Target, an ApaG domain from a Verrucomicrobiales bacterium: MPSLEAPADKPHPFVYFVTIKNNSDKTVKICGRKWVITGSNREKTIVEGDGVVGQFPKISVGDNFSYNSYHVVDSDCVVEGSFFGETDTGIPIFTRIPRFELNVPKWA

Starting binder, a nanobody of 112 residues: EVQLVESGGGLVQAGGSLRLSCVASGITYGIPGMAWYRQPPGNERDWVATIQVFNTDYADSVKGRFTVSRDNAKNTLYLQMNSLEPEDTATYYCWDDYRQIWGQGTLVTVSS

Modelled complex:
């Protein structure tokens, strides 16, 4: 039996969960992130900044850092993301997250 | 535009407590993804605590003494600071991670 949830009259926050796992041979520090949100009308919104959830995690070899946050969207969209940082020896790192979709709940 | 306004700072004796508030304007979904920082005199701004959608995290130096919380109906972030020590003396700032904005800060002075 399908269940319908009525959206609010306001933009929709979608909660996402990320785990960043260090599979390299060096400690890495996460310095920031960039999210590109593409709406159904092909307009792009960029959400970027320093740190993740107000932190600059240092992730030891074999460890991970997990966090949750949100994106606020008006309509169905596609999200692409990346993290940037550096190793403990100062070598820059960059990683991408596979794109994913956010679909605004509909109601009749 | 969104603004963050901290309050509740002041002078307190070591061992005392204070509760800081950060009121956010223009937020309609509550206050997910916010943090507290502090800047001791003559030093860089240090991370203190983060409140996420489902969990909180704290710097080691404040674990067990500080508690971050929020009241979404009032768009207000709180920092309850207990067992204060002179090294907690700093200007405390709230941070909205999504909007990448800072508040103006509130001064906490802990006397020995």
């Amino acid at each position: 039996m399908p269940s319908l949830e009525a959206p609010a009259d306001k933009p929709h926050p979608f909660v996402y969960f990320v785990t960043i796992k260090n599979n390299s041979d060096k400690t890495v520090k996460i310095c920031g992130r960039k999210w590109v949100i593409t709406g159904s009308n092909r307009e792009k919104t960029i959400v970027e900044g320093d740190g993740v959830v107000g932190q600059f995690p240092k992730i030891s070899v074999g460890d991970n850092f997990s966090y949750n946050s949100y994106h606020v969207v008006d309509s169905d969209c596609v999200v692409e993301g990346s993290f940037f940082g550096e190793t403990d020896t100062g070598i820059p790192i960059f990683t991408r997250i596979p794109r994913f979709e956010l679909n605004v709940p509909k109601w009749a | 535009e969104v603004q963050l306004v901290e309050s509740g700072g002041g002078l307190v004796q070591a061992g005392g407590s204070l509760r800081l508030s950060c009121v956010a304007s223009g937020i309609t979904y509550g206050i997910p993804g916010m943090a507290w920082y502090r800047q001791p005199p003559g030093n860089e701004r240090d991370w203190v605590a983060t409140i996420q959608v489902f969990n909180t995290d704290y710097a080691d130096s404040v674990k067990g003494r500080f508690t971050v919380s929020r009241d979404n109906a009032k768009n207000t972030l709180y920092l309850q600071m207990n067992s204060l020590e002179p090294e907690d003396t700093a200007t405390y700032y709230c941070w909205d991670d999504y909007r990448q904005i800072w508040g103006q800060g509130t001064l906490v002075t802990v006397s020995s």

The site lay mainly on the target's strands, with Pro13, Val15, Phe17 and the run from Tyr67 to Val72 forming one part, and Arg33, Val47 to Asp50 and the loop around Gly54 another. The binder engaged it with all three complementarity-determining regions (CDRs) and with framework residues Tyr37 and Trp47. Residues are numbered sequentially along each chain, without an antibody numbering scheme.

All structures and binding effects described here were computed, and none was measured. Each mutant was made from, and compared with, the best design up to that point, called the parent sequence.

## Mutant 1: positions 54 and 97

Replacing the binder's phenylalanine 54 and aspartate 97 with alanine gave weaker computed binding. Phe54 in CDR2 had rested against target Val15 and Phe17. Asp97 in CDR3 had formed a salt bridge with target Arg33 and hydrogen bonds to the target backbone at Val53 and Gly54. Alanine offers neither a ring nor a charge, so either loss could have mattered. The mutant could not be placed reliably on the target.

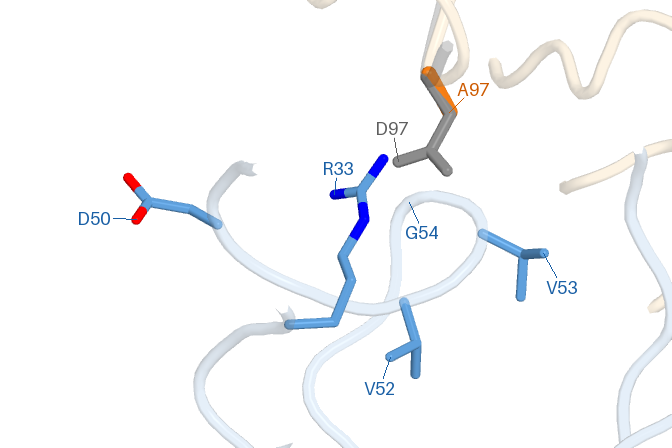
Aspartate 97 to alanine, overlaid on the parent's pose near target Arg33, Val53 and Gly54, with the old side chain gray, the new one orange and target residues blue. Dashes in these pictures mark polar contacts in a single prediction; some don't hold up in repeat predictions, and the text doesn't count them.

## Mutant 2: positions 28 and 57

Changing threonine 28 to arginine and aspartate 57 to threonine was expected to leave the complex about as stable as before. Position 28 in CDR1 made no lasting contact in either form. In CDR2, Asp57 had only grazed target Gln55, whereas Thr57 hydrogen-bonded to it. Such a bond may merely replace one with water. The parent sequence was kept.

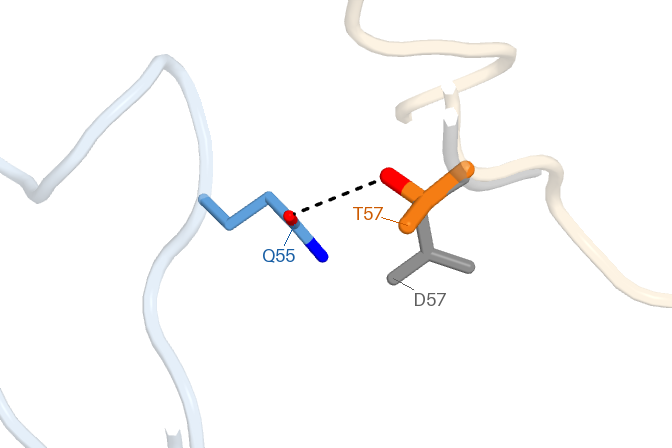
Aspartate 57 to threonine, beside target Gln55.

## Mutant 3: position 100

With glutamine 100 changed to arginine, the predicted association weakened. Gln100 in CDR3 had lain against target Gly49 and hydrogen-bonded to the backbone of Asp50. Although arginine might seem suited to this acidic stretch, no dependable binding mode emerged. A longer side chain may have been unable to reproduce the close approach to the backbone.

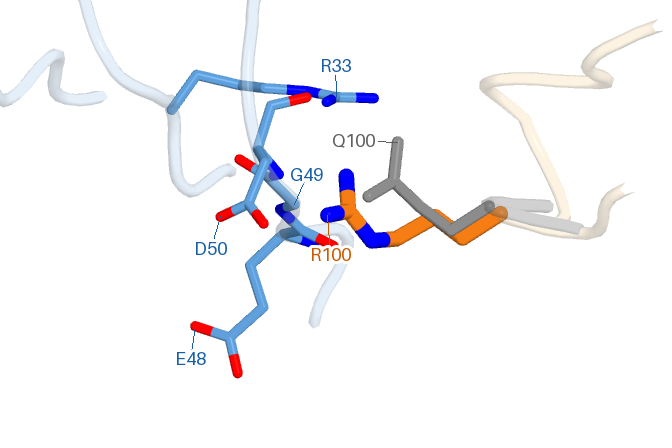
Glutamine 100 to arginine, overlaid on the parent's pose near target Glu48, Gly49 and Asp50.

## Mutant 4: positions 35 and 98

The mutant combining alanine 35 to histidine with tyrosine 98 to asparagine was predicted to be detrimental to binding. Ala35 in CDR1 had just reached target Gly54, while Tyr98 in CDR3 had leaned on target Val47 and Tyr70. Histidine could have crowded the loop, and asparagine offered much less nonpolar surface. The mutant's placement was too uncertain to distinguish these explanations.

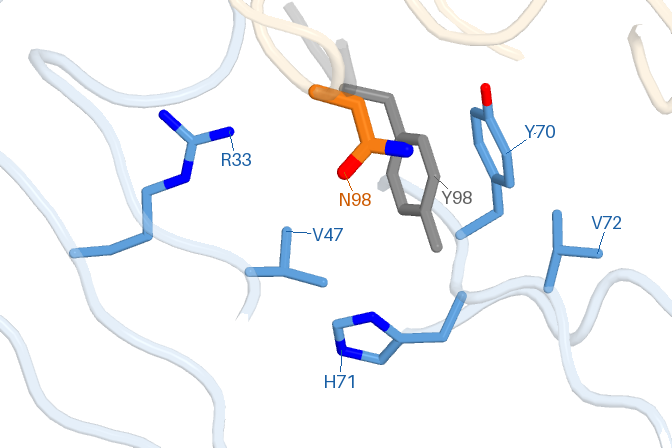
Tyrosine 98 to asparagine, overlaid on the parent's pose near target Val47 and Tyr70.

## Mutant 5: positions 32 and 95

Proline 32 to leucine, together with tryptophan 95 to leucine, yielded a better predicted binder. In CDR1, Pro32 had contacted target Tyr70, and Leu32 extended to target Pro13 as well. In CDR3, Leu95 gave up tryptophan's marginal contact with target Gly54.

Elsewhere, binder Tyr29 met target Tyr70, binder Phe54 settled against target Asn68, and binder Tyr98 gained a hydrogen bond to the target's Val72 backbone, although binder Gln52 left target Tyr67. Fuller coverage of the nonpolar patch was a plausible cause, but neither replacement was tested alone. Both entered the parent sequence.

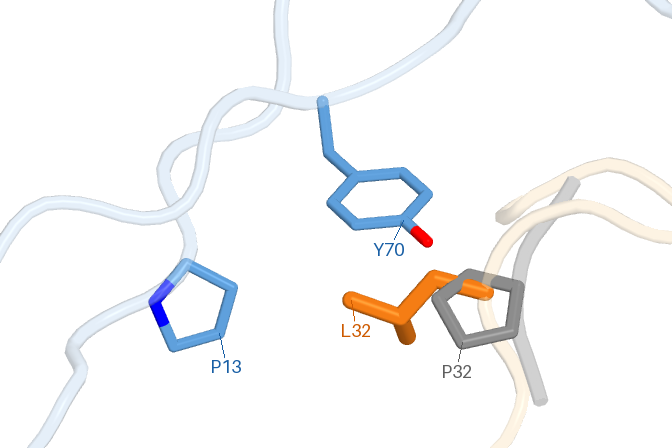
Proline 32 to leucine, beside target Pro13 and Tyr70.

## Mutant 6: position 53

Relative to the parent sequence, valine 53 to isoleucine was predicted to bind less well. This CDR2 residue kept its contact with target Val15 and its backbone hydrogen bond to target Asn68, and it added contacts with target Ser69 and Tyr70. Its binder neighbor Phe54, however, lost its hold on Val15 and Asn68, including a backbone hydrogen bond. In this setting, the extra methyl group seemed to cost the neighbor more than it contributed.

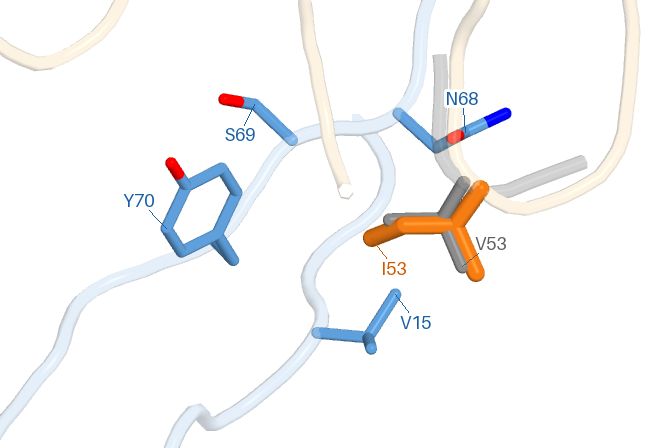
Valine 53 to isoleucine, among target Val15, Asn68, Ser69 and Tyr70.

## Mutant 7: position 52

Computed binding was much weaker for glutamine 52 to asparagine. Gln52 in CDR2 had fitted against target Val53 and Asn68, hydrogen-bonding to the backbone of the latter. Asparagine carries the same amide on a chain one carbon shorter and probably could not span the gap, although the modelled complex was too uncertain to confirm this.

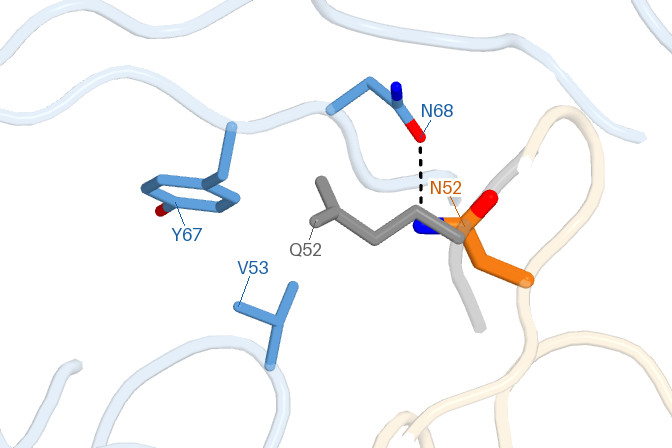
Glutamine 52 to asparagine, near target Val53, Tyr67 and Asn68.

## Mutant 8: position 98

Tyrosine 98 to glutamine was expected to weaken the complex. The tyrosine had touched target Val47, Tyr70, His71 and Val72 and hydrogen-bonded to the Val72 backbone. Glutamine retained Val47 and Tyr70 and bonded to the Tyr70 backbone instead, but it lost His71 and Val72. A flexible amide was apparently a poor substitute for the broad, rigid ring.

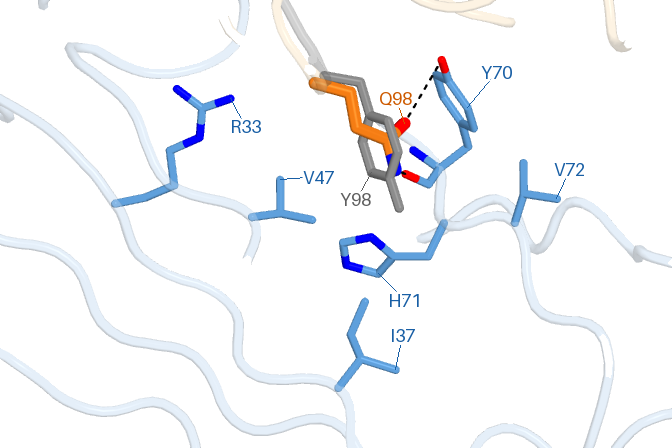
Tyrosine 98 to glutamine, among target Val47, Tyr70, His71 and Val72.

## Mutant 9: position 55

When asparagine 55 was changed to glycine, the predicted association strengthened. This CDR2 position lost its hydrogen bond to target Asn68 and made no persistent contact in its place, while binder Asp57 gained a bond to target Gln55. That exchange did not clearly explain the result. Glycine permits backbone angles that other residues disfavor and may have relaxed the loop. Gly55 joined the parent sequence.

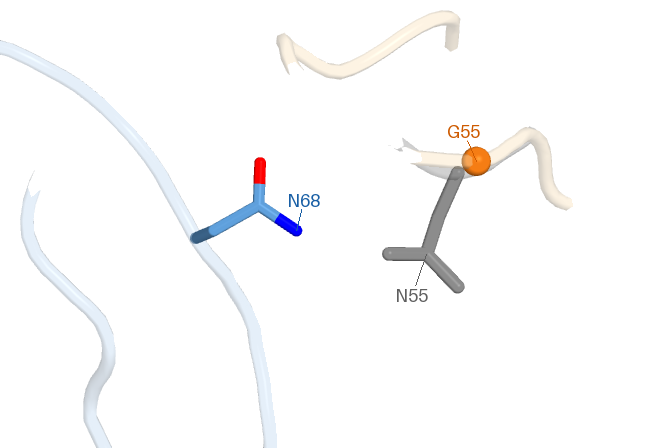
Asparagine 55 to glycine, beside target Asn68.

## Mutant 10: position 96

Aspartate 96 to isoleucine was predicted to be strongly detrimental, and the mutant had no well-defined position on the target. Asp96 had only brushed target Tyr70, so direct contacts did not account for the loss. The aspartate may have helped shape CDR3 for its binder neighbors Asp97 and Tyr98, a role that a branched hydrocarbon could not fill.

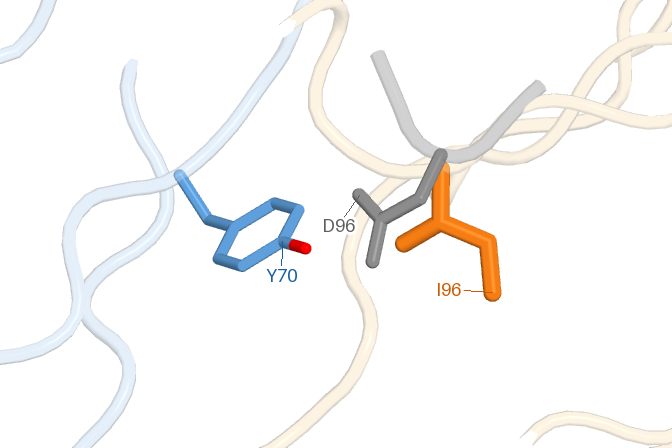
Aspartate 96 to isoleucine, overlaid on the parent's pose near target Tyr70.

## Mutant 11: positions 53 and 98

Pairing valine 53 to isoleucine with tyrosine 98 to phenylalanine produced a much poorer predicted binder. Val53 of the binder had contacted target Val15 and Tyr70, and Tyr98 had bonded to the target's Val72 backbone. Added bulk at one position and a missing hydroxyl at the other may have compounded each other, but no trustworthy arrangement of the complex was obtained.

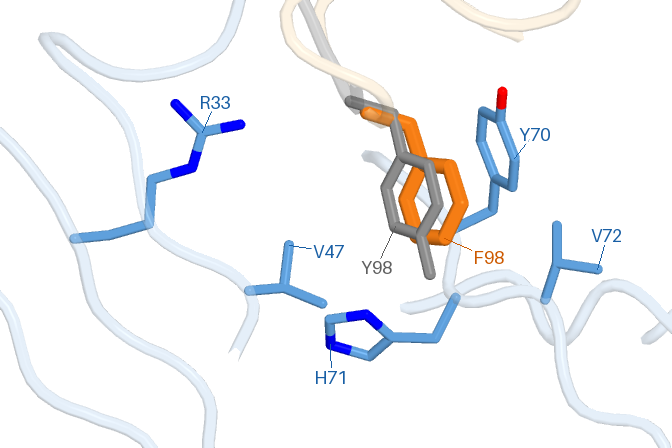
Tyrosine 98 to phenylalanine in the Ile53 mutant, near target Val47, Tyr70 and Val72.

## Mutant 12: positions 31 and 98

Compared with the parent sequence, isoleucine 31 to leucine plus tyrosine 98 to phenylalanine bound less well in the prediction. Position 31 in CDR1 engaged the target in neither form. Phe98 stayed against target Tyr70 and Val72 but lost Val47, His71 and the hydrogen bond to the Val72 backbone. Binder Gln52 regained target Tyr67, while binder Asp57 lost its bond to target Gln55. The contacts pointed toward position 98 without isolating it.

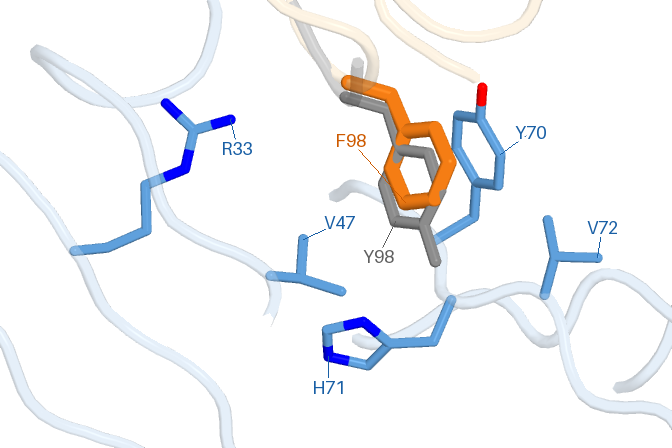
Tyrosine 98 to phenylalanine in the Leu31 mutant, among target Val47, Tyr70, His71 and Val72.

## Mutant 13: position 98

Tyrosine 98 to phenylalanine alone gave weaker computed binding. Again the ring kept only target Tyr70 and Val72, without the hydrogen bond. Binder Gln52 and Val53 picked up target Tyr67 and Ser69, respectively, but binder Tyr29 lost target Pro13. The hydroxyl presumably helped seat the ring, and its removal was enough to explain the preceding result.

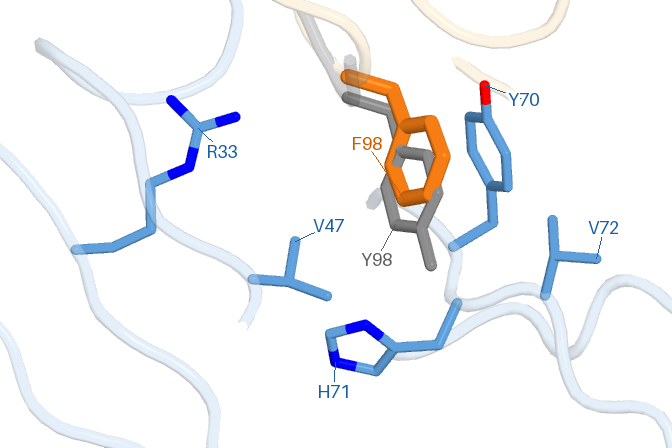
Tyrosine 98 to phenylalanine, among target Val47, Tyr70, His71 and Val72.

## Mutant 14: positions 98 and 99

Tyrosine 98 to phenylalanine with arginine 99 to histidine was expected to leave the complex roughly as stable as the parent's. Phe98 still lacked the hydrogen bond and the contact with target His71, but it now retained Val47 alongside Tyr70 and Val72. Like the arginine, His99 in CDR3 only skimmed target Tyr70. Comparison with mutant 13 suggested that histidine compensated indirectly, perhaps by adjusting the ring's position. Neither replacement was retained.

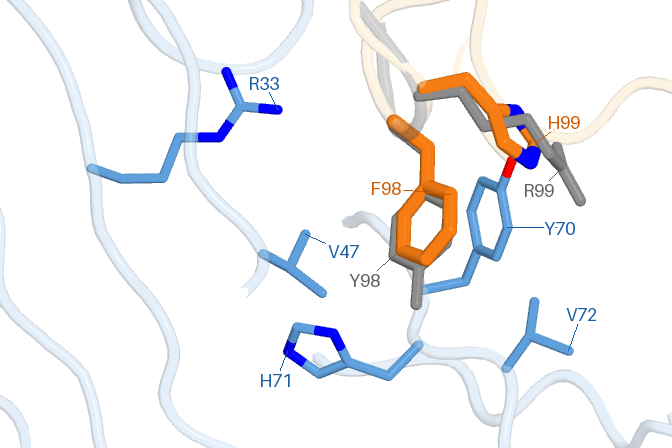
Tyrosine 98 to phenylalanine and arginine 99 to histidine, near target Val47, Tyr70 and Val72.

## Mutant 15: positions 33 and 53

With glycine 33 changed to valine and valine 53 to isoleucine, the predicted association strengthened. Gly33 in CDR1 had scarcely reached target Tyr70, whereas Val33 nestled against target Val53, Ser69 and Tyr70. Binder Ile53 added target Ser69 to the valine's contacts, and binder Gln52 regained target Tyr67.

Unlike in mutant 6, binder Phe54 lost nothing. Val33 may have filled a gap and supported a fit that accommodated isoleucine, but it was never tested alone. Both replacements passed into the parent sequence.

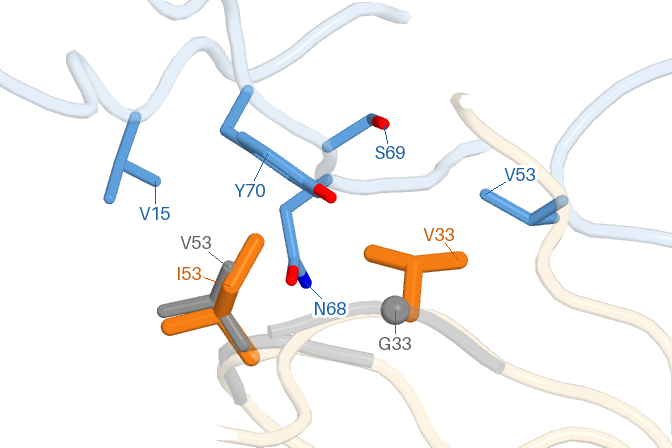
Glycine 33 to valine and valine 53 to isoleucine, among target Val15, Val53, Ser69 and Tyr70.

## Mutant 16: positions 95 and 97

The combination of leucine 95 to tyrosine and aspartate 97 to glutamate was predicted to be highly detrimental, leaving the binding mode unresolved. Leu95 had lain at the fringe of target Gly54. Glutamate preserved the charge of Asp97, but its extra length may have prevented simultaneous bonding to target Arg33 and the backbone of Val53 and Gly54. A contribution from Tyr95 could not be excluded.

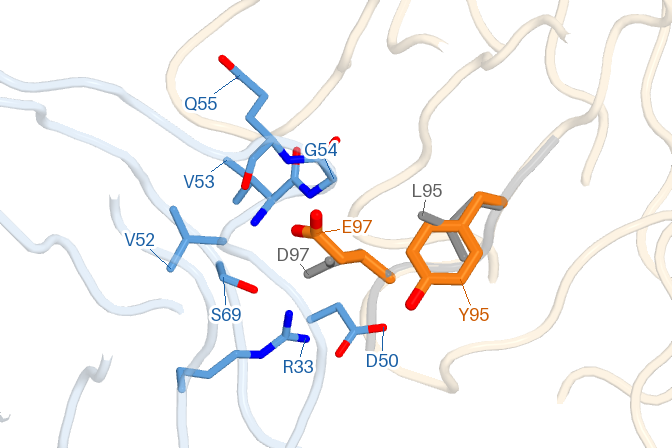
Aspartate 97 to glutamate and leucine 95 to tyrosine, overlaid on the parent's pose near target Arg33, Val53 and Gly54.

## Mutant 17: positions 50 and 97

Threonine 50 to leucine with aspartate 97 to phenylalanine gave a severely impaired predicted binder, for which no reliable complex was found. Thr50 in CDR2 and Asp97 had both touched target Val53 and hydrogen-bonded to its backbone. The larger, nonpolar side chains could form no such bonds, nor the salt bridge to target Arg33, and probably left those groups without partners.

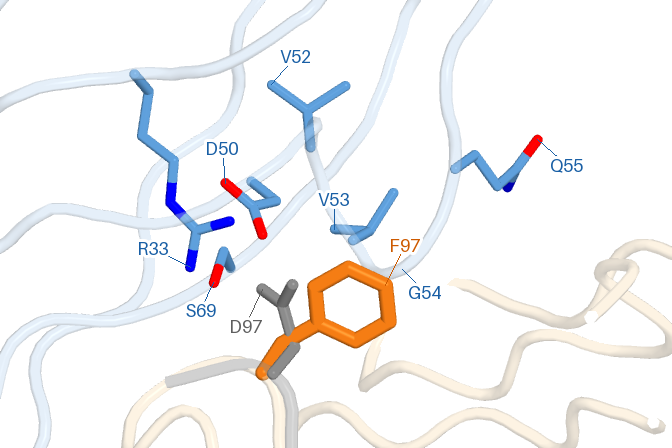
Aspartate 97 to phenylalanine, overlaid on the parent's pose near target Arg33, Val53 and Gly54.

## Mutant 18: positions 32 and 53

Against the parent sequence, leucine 32 to methionine with isoleucine 53 to serine was predicted to bind far less well. Leu32 had covered target Leu4, Pro13 and Tyr70, but Met32 kept only Tyr70. Ser53 lost isoleucine's contacts with target Val15, Ser69 and Tyr70, as well as the backbone bond to Asn68. Binder Tyr29 also left target Pro13. Together, a more flexible side chain and a small polar one seemed to uncover much of the nonpolar patch.

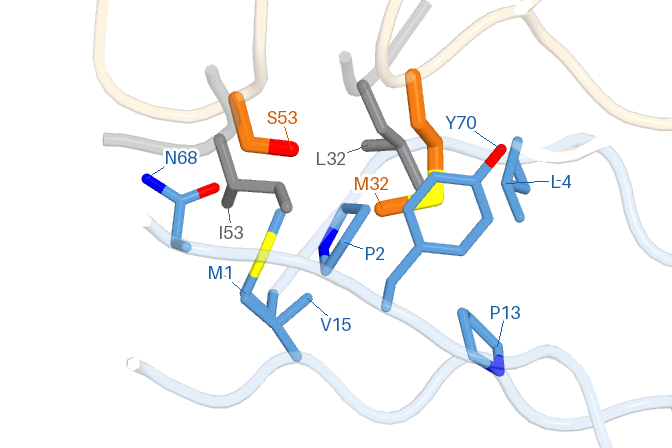
Leucine 32 to methionine and isoleucine 53 to serine, near target Leu4, Pro13, Val15 and Tyr70.

## Mutant 19: positions 33 and 53

Computed binding fell sharply for valine 33 to asparagine with isoleucine 53 to valine. Asn33 hydrogen-bonded to target Ser69 and the Asn68 backbone, and binder Gln52 gained a further bond to target Asn68. However, position 33 lost target Val53, position 53 lost target Ser69, and binder Tyr29 and Leu32 both left target Pro13. The new bonds apparently could not repay the lost packing and the cost of removing water from an amide.

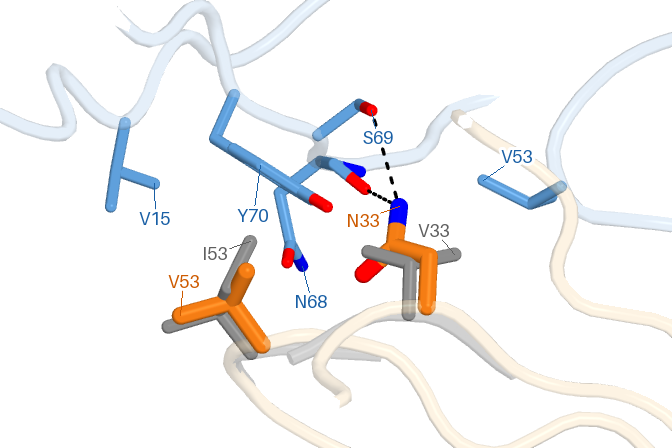
Valine 33 to asparagine and isoleucine 53 to valine, among target Val15, Val53, Asn68, Ser69 and Tyr70.

## The resulting design

The best design was mutant 15, which carried proline 32 to leucine, glycine 33 to valine, valine 53 to isoleucine, asparagine 55 to glycine and tryptophan 95 to leucine. It was predicted to bind far better than the starting nanobody, and its interface was modelled with confidence.

Final sequence: EVQLVESGGGLVQAGGSLRLSCVASGITYGILVMAWYRQPPGNERDWVATIQIFGTDYADSVKGRFTVSRDNAKNTLYLQMNSLEPEDTATYYCLDDYRQIWGQGTLVTVSS

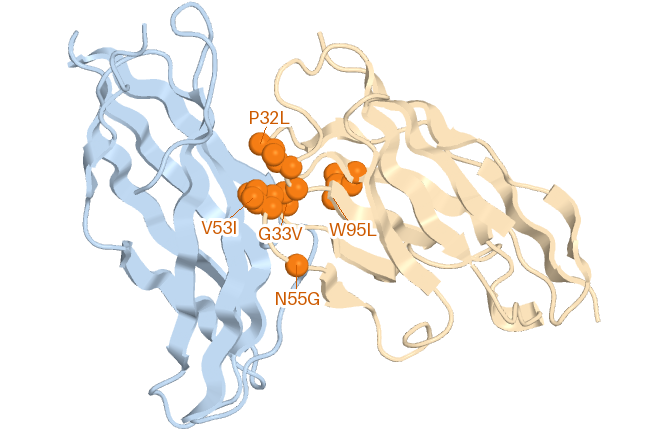
The whole final complex, with the target pale blue, the binder pale orange and the side chains that differ from the start shown as orange spheres.

The predictions favored nonpolar coverage of the target surface around Pro13, Val15, Phe17 and Tyr70, supplied by binder Tyr29, Leu32, Val33, Ile53 and Phe54. Isoleucine at 53 was favored only in company with Val33. Tyrosine was preferred at binder position 98, where it spanned target Val47 to Val72 and bonded to the backbone, although phenylalanine was tolerated beside His99.

They also favored polar side chains of the right length. Binder Asp97 served target Arg33 and the Val53–Gly54 backbone, while binder Thr50, Gln52 and Gln100 bonded to the target backbone at Val53, Asn68 and Asp50, respectively. Every mutant altering one of these residues fared worse, though positions 50 and 97 were changed only in pairs. Glycine at binder position 55 and aspartate at 96 were preferred despite little direct contact, possibly for the sake of loop shape.

The predictions argued against shortening Gln52, substituting arginine for Gln100, putting hydrophobic groups in place of the polar anchors, or trading close nonpolar packing for extra hydrogen bonds.